# Designing a minibinder against a DUF5333 family protein

The target is a DUF5333 family protein, or possibly one domain of it, from an unclassified Shimia. The site is mostly helical, with some strand and loop, and mixes hydrophobic, polar and charged side chains.

Target sequence: MKLRFVFAVGLGVVSIGSPALAQSKYDVFVGQYMAAAHVVTNCDEFTVSSAQEAGTIAKTQEGLRRQKVLKSLFYGKTAWLNAQGDSTLSERGVDPKNTKKICRFGRAVVGTDDAIGRFLGKK

Starting minibinder, 65 residues: MEEAFRLFKIFFGNLSSSRAEELKKKYEKIIEEFEKKGVDEEKVLEAMADLHQKVIEAVKKEKKQ

The predicted pose of the binder on its target:
């Protein structure tokens, strides 16, 4: 089948998953926000940006659609949202179950341009 | 909508019981009204984002700084 071969060859060279790639950018952003929320859950010294502020950052800094970010944050399943946040911390070398390391990470990135730290503030 | 409540729940424990209950009731009213009236999803998301911002602002005000 020529369509099947074109699918395999052409998509292997060109980005194959346009819808999956778009979700991937949104999933990355949501994971960064949920990582910040997880830091606040574990560390009483921090605050986290509101969903309104997160939507503004998504649009102005990442070129993402605000409403799509808000939909993920408000309609996303808890297990999926937590997994995105935990995975994002793990990629930074932070065990999401280790409160001391989570708080140390929060102190290291708060007030910076860090992808997670941009959502954090000090109380 | 249960998942959206989780974002609010992070902060309700930092508020007085009456303030937390008041904001929780506003959340429930937003959901009920929009589902009844068939308001589109984007208007619901805006109302939820506004409420979430108010919850965070209330938490900041209840802490002495």
């Amino acid at each position: 089948m020529k369509l099947r071969f074109v699918f395999a060859v052409g998509l292997g060279v060109v980005s194959i998953g346009s819808p999956a790639l778009a979700q991937s950018k949104y999933d990355v952003f949501v994971g960064q926000y949920m990582a910040a929320a997880h830091v606040v859950t574990n560390c009483d010294e921090f605050t986290v940006s509101s969903a309104q502020e997160a939507g503004t950052i998504a649009k102005t800094q990442e070129g993402l659609r605000r409403q799509k970010v808000l939909k993920s944050l408000f309609y996303g399943k808890t297990a999926w949202l937590n997994a995105q946040g935990d995975s994002t911390l793990s990629e930074r070398g932070v065990d999401p179950k280790n409160t001391k390391k989570i708080c140390r990470f929060g102190r290291a990135v708060v007030g910076t341009d860090d992808a997670i730290g941009r959502f954090l503030g000090k109380k | 909508m249960e998942e959206a409540f989780r974002l609010f729940k992070i902060f309700f424990g930092n508020l007085s019981s009456s303030r937390a209950e008041e904001l929780k009731k506003k959340y429930e009213k937003i959901i009920e009204e929009f589902e009844k009236k068939g308001v589109d999803e984007e208007k619901v998301l805006e109302a939820m984002a506004d409420l979430h911002q108010k919850v965070i602002e209330a938490v900041k005000k209840e802490k002495k700084q």

All structures and binding effects here come from computation, not experiment. Each variant is made from the incumbent, the best design so far, and compared with it. Mutations always refer to the binder.

1. Q: Would you keep the E42Q variant or drop it? A: Drop it; predicted binding suffers. Either side chain rests against target Q67, but the binder's A4 and E46 lose hydrogen bonds to target F74 and Q52, respectively. The negative charge may matter near the target's basic R66 and K71.

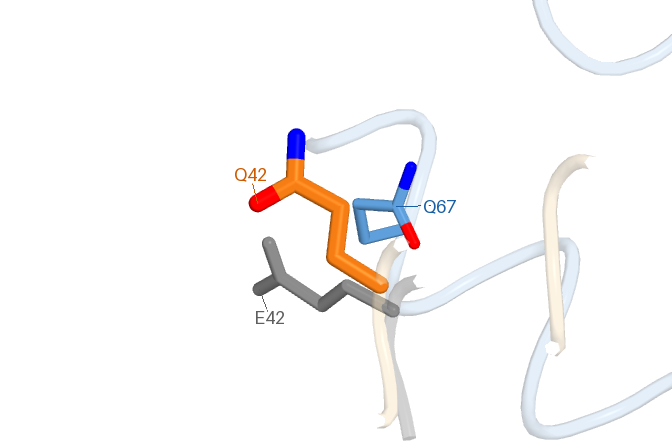
E42Q beside target Q67, with the old side chain gray, the new one orange and target residues blue. Only one of the repeated predictions is pictured each time, with dashes for its possible hydrogen bonds; only those that persist from model to model count as bonds in the text.

2. Q: Does H52F/K60T/Q65D strengthen the binder's hold? A: No, modelled binding gets much weaker, with no reliable placement. Binder H52 touched target S50, A51 and F74 and hydrogen-bonded to the A51 backbone, a bond phenylalanine's ring cannot make. That is a plausible cause, though binder K60, which met target T47, changes too.

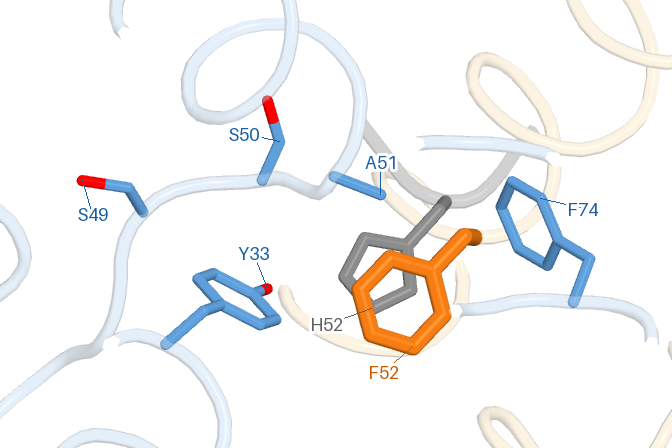
H52F among target S50, A51 and F74.

3. Q: Would F11L/A49H/D50T make the binder better? A: Probably not; it looks far worse, and no convincing complex emerges. Binder F11 lay against target V48, A49 against target Q52 and L70, and D50 hydrogen-bonded to that Q52. Histidine may overcrowd the alanine's space, but the effects cannot be separated.

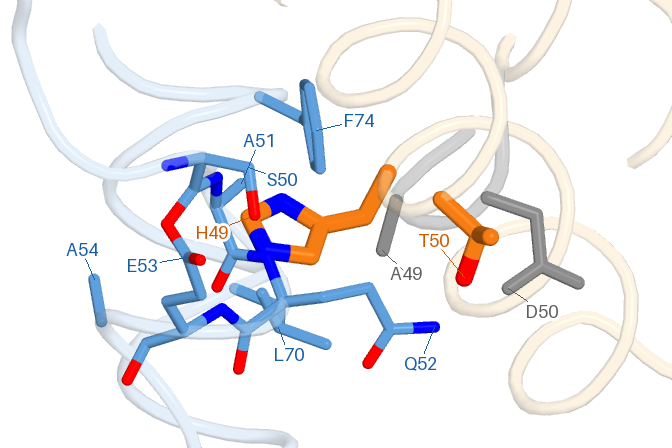
A49H/D50T overlaid on the incumbent's pose, near target Q52, L70 and F74.

4. Q: Does L45R sacrifice binding strength? A: Yes, the predicted loss is large, and the binder's position becomes uncertain. The leucine, in helix 3, nestled among target L70, K71, F74 and Y75. Arginine probably fails because it brings a positive charge into a greasy patch beside a lysine.

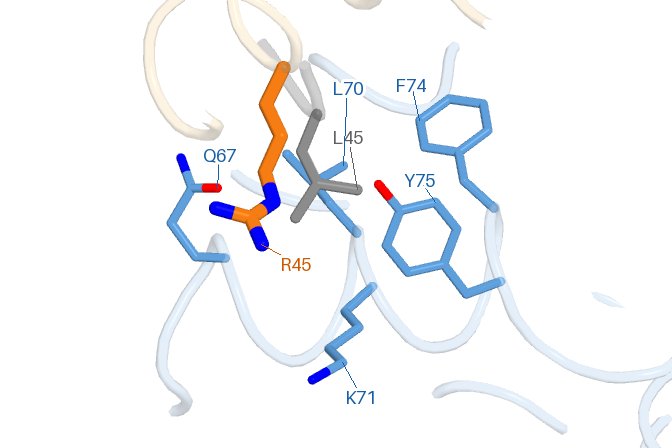
L45R overlaid on the incumbent's pose, among target L70, K71, F74 and Y75.

5. Q: Would you keep E46D or drop it? A: Drop it; computed binding suffers. Aspartate retains the salt bridge to target R66 and the hydrogen bond to target Q67, but loses the one to target Q52. Binder A4 also gives up its backbone bond to target F74. The shorter acid may reach this polar cluster less comfortably.

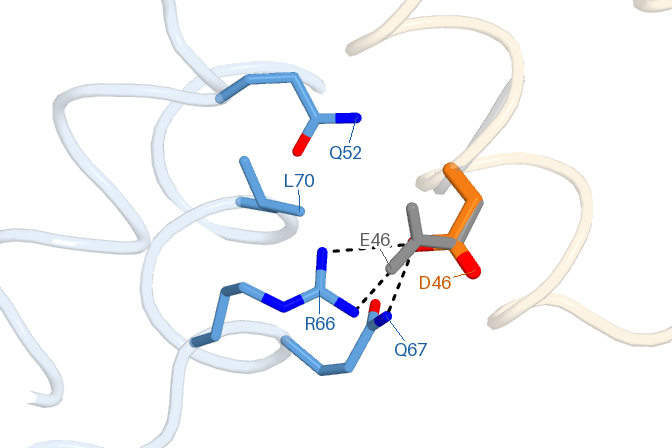
E46D with target Q52, R66 and Q67.

6. Q: Does E3T/L7F/A49T tighten the binder's grip? A: No, binding is predicted to be far weaker, with no dependable arrangement. Binder E3 hydrogen-bonded to target T78, L7 fitted against target M34, L73 and F74, and A49 met target Q52 and L70. Extra bulk at 7 or 49 could be responsible, though neither is tested alone.

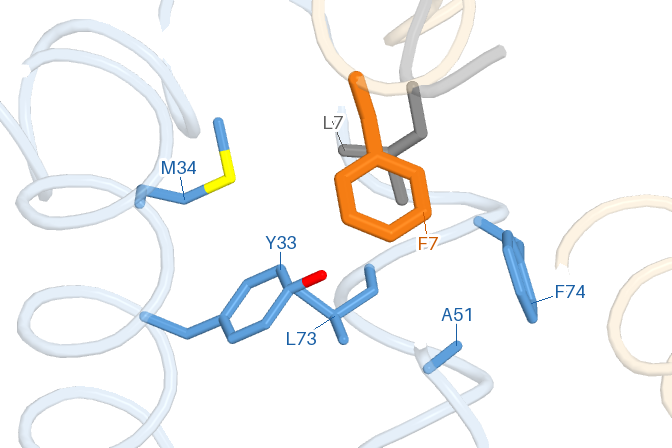
L7F near target M34, L73 and F74.

7. Q: Would E42L improve the binder? A: Probably not; it looks worse and cannot be placed with confidence. The glutamate lay against target Q67. Since both glutamine and leucine fall short, the charge itself appears useful here, even without a salt bridge.

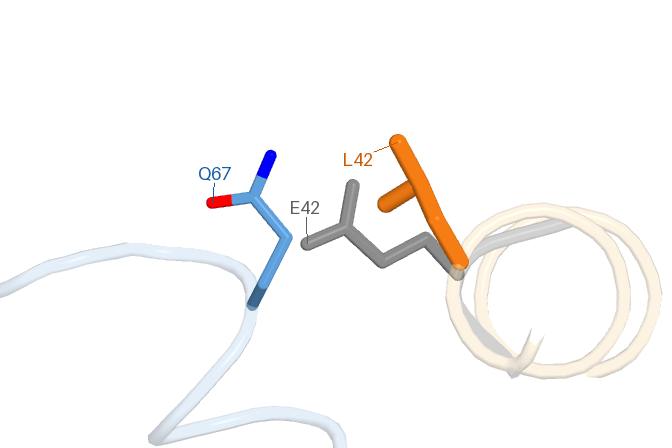
E42L next to target Q67.

8. Q: Does R6E sacrifice binding strength? A: No, predicted strength is roughly preserved, and the incumbent stays. Arginine, in the binder's opening loop, hydrogen-bonded to target T78, whereas glutamate only grazes it. The arginine's contact therefore seems dispensable.

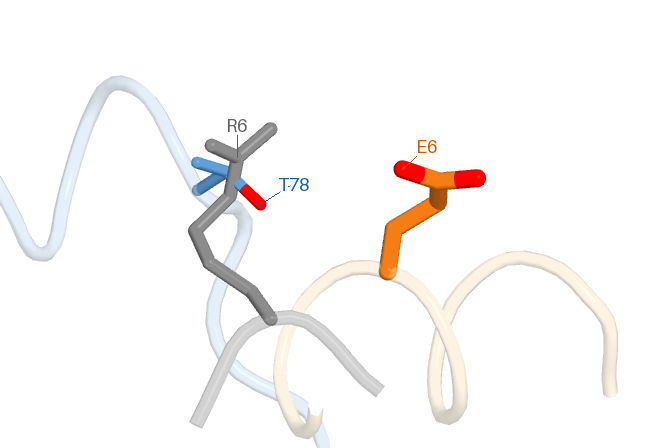
R6E beside target T78, with the old binder overlaid on the new pose.

9. Q: Would you keep I56L or drop it? A: Drop it; binding is expected to suffer. Leucine still meets target S50 and adds target V48, but binder E41 slips off target Y75, and binder L45 off target F74. The altered branching may nudge helix 3 out of its fit.

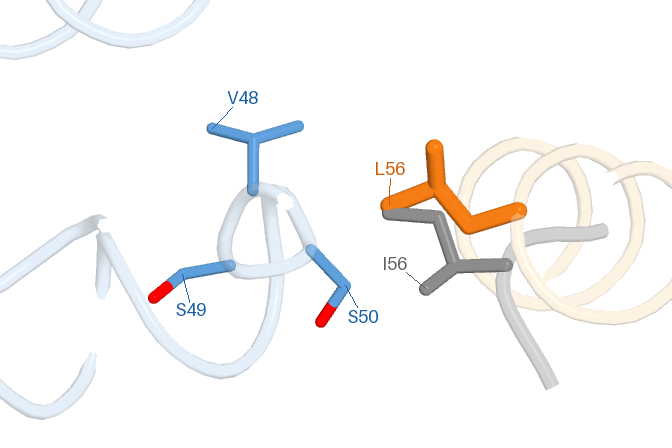
I56L alongside target V48, S49 and S50.

10. Q: Does E41D strengthen the hold on the target? A: No, modelled binding weakens, and the pose is uncertain. Glutamate formed a salt bridge with target K71 and leaned on target Y75. Aspartate has the same charge but is one carbon shorter, so reach probably matters.

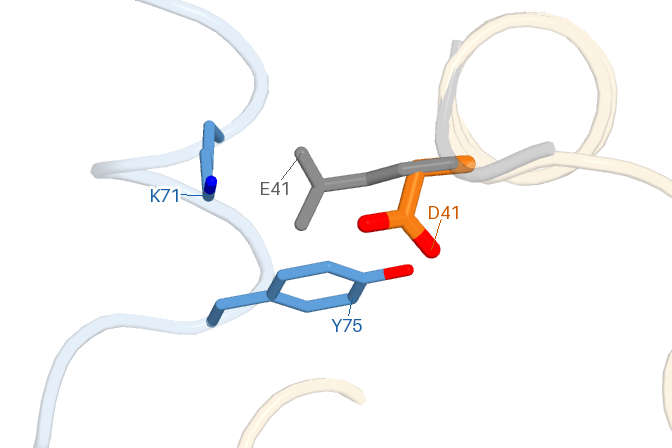
E41D with target K71 and Y75.

11. Q: Would E3D/F11L/L45M make a better binder? A: Probably not; it looks worse. Binder D3 preserves the hydrogen bonding to target T78, but L11 loses target V48, and M45 loses target F74 while retaining its other neighbors. Poorer hydrophobic packing at either position could explain the decline.

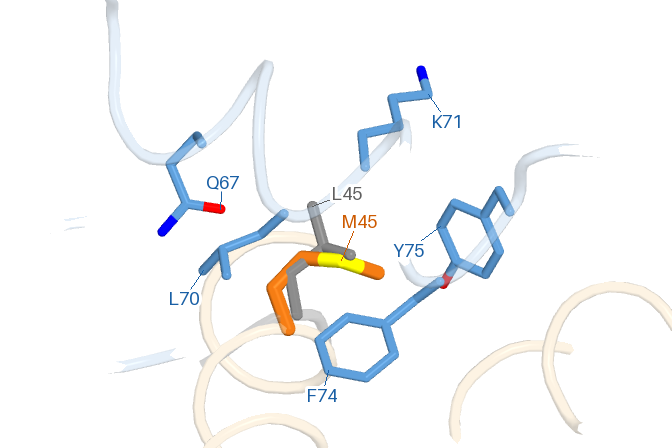
L45M among target L70, K71, F74 and Y75.

12. Q: Does R6G/K9E/K60D cost binding strength? A: No, predicted strength improves, and this becomes the incumbent. Binder G6 hydrogen-bonds to target T78 through its backbone, and E9 bonds to T78 where lysine had no steady contact. Binder D60 trades packing against target T47 for a hydrogen bond. Binder L7 gains a backbone bond to target L73, while binder A4 loses its bond to target F74. Glycine's flexibility and the reduced positive charge may both help, but no single mutation can take the credit.

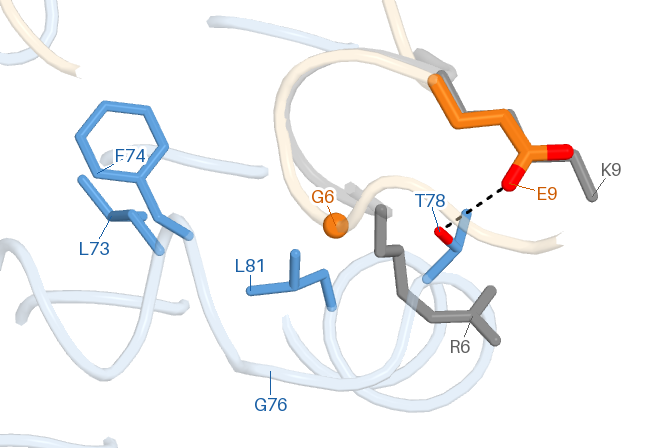
R6G/K9E near target L73, F74 and T78, with the old binder overlaid on the new pose.

13. Q: Would you keep M48H or drop it? A: Drop it; predicted binding suffers badly. Methionine covered target F74 and Y75, while histidine reaches only F74, and binder E41 also loses touch with Y75. A flexible, nonpolar chain probably suits these aromatics better than a rigid, polar ring.

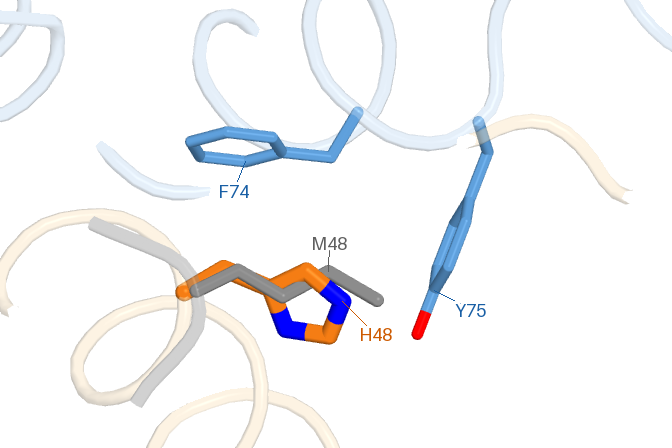
M48H against target F74 and Y75.

14. Q: Does Q53A strengthen the binder's hold? A: Yes, computed binding strengthens, making this the incumbent. Glutamine pressed against target S50, which alanine hardly brushes. No new contact explains the gain; alanine may stabilize helix 3 or relieve crowding.

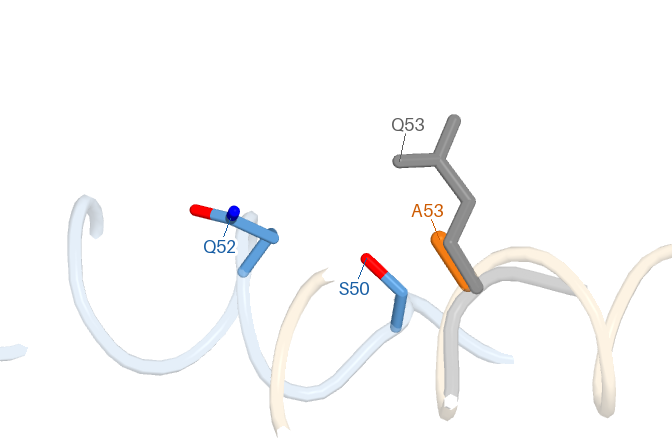
Q53A near target S50 and Q52.

15. Q: Would E3T/E9S/D60M make the binder better? A: Probably not; it looks worse. Binder T3 has no steady contact, and S9 still touches target T78, but binder G6 loses its bond there. Binder M60 meets target T47 without aspartate's hydrogen bond. The lost bonds or the removal of negative charge may be to blame.

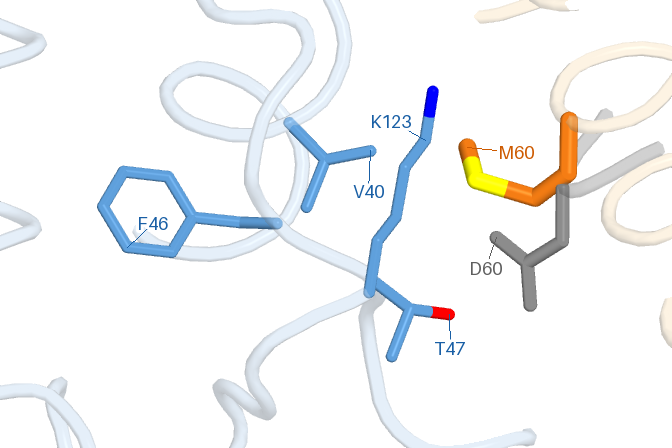
D60M with target V40, F46, T47 and K123.

16. Q: Does E46D sacrifice binding strength in the current incumbent? A: Yes, predicted strength falls again. The salt bridge to target R66 survives, but the hydrogen bond to target Q67 goes, and binder A49 parts from target L70. Losses in both backgrounds suggest that glutamate's length matters.

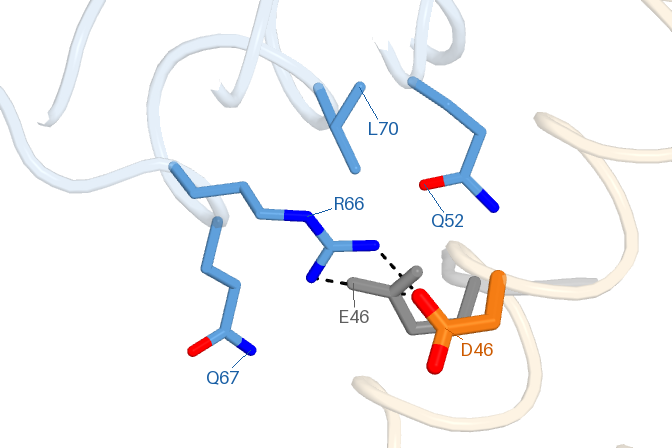
E46D beside target R66, Q67 and L70.

17. Q: Would you keep N14L/I56V/K63R or drop it? A: Keep it as the incumbent; modelled binding improves. Binder K63 sat near the like-charged target K123, whereas R63 hydrogen-bonds to the backbone of target V40 and lies against target D44. Binder L14 and V56 retain contact with target T41 and S50, respectively. Arginine's new interactions are a tempting explanation, but it is not tested alone.

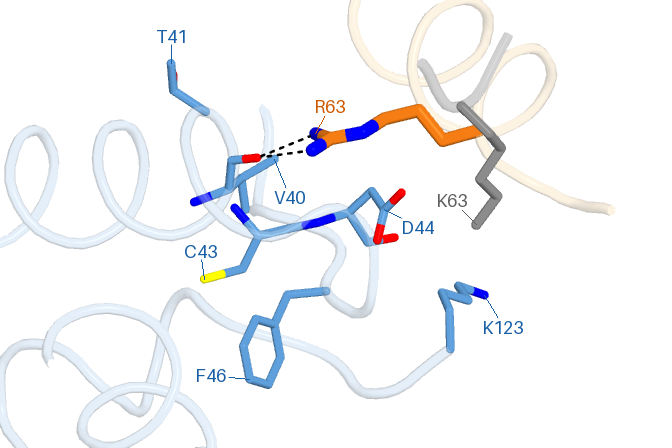
K63R near target V40, D44 and K123.

The best design overall carries R6G/K9E/N14L/Q53A/I56V/K60D/K63R. It is predicted to bind far better than the start, with a confidently modelled interface.

Final sequence: MEEAFGLFEIFFGLLSSSRAEELKKKYEKIIEEFEKKGVDEEKVLEAMADLHAKVVEAVDKERKQ

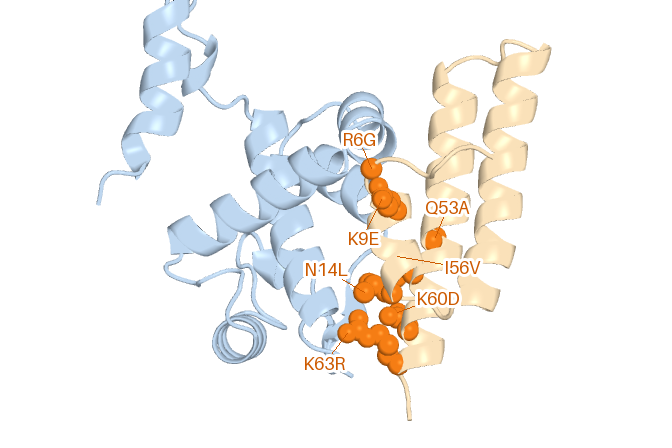
The whole final complex, with the target pale blue, the binder pale orange and side chains that differ from the start as orange spheres.

The predictions favor a hydrophobic center on target L70, L73, F74 and Y75, covered by binder L7, F8, L45, M48 and A49. The clearest evidence is for nonpolar side chains at 45 and 48, where arginine and histidine, respectively, are very costly. Combined mutations suggest, less firmly, keeping binder L7, an aromatic F11, a small A49 and a hydrogen-bonding H52.

Around that center, the predictions favor glutamates at binder positions 41, 42 and 46, facing target K71, Q67 and R66, and alanine at 53. They disfavor shortening the acids at 41 or 46, neutralizing 42, or placing leucine at 56. At the edges, they favor binder G6 and E9 by target T78 together with binder D60 by target T47, and binder L14 and V56 together with R63 reaching the target's V40 backbone, although each set is supported only as a group.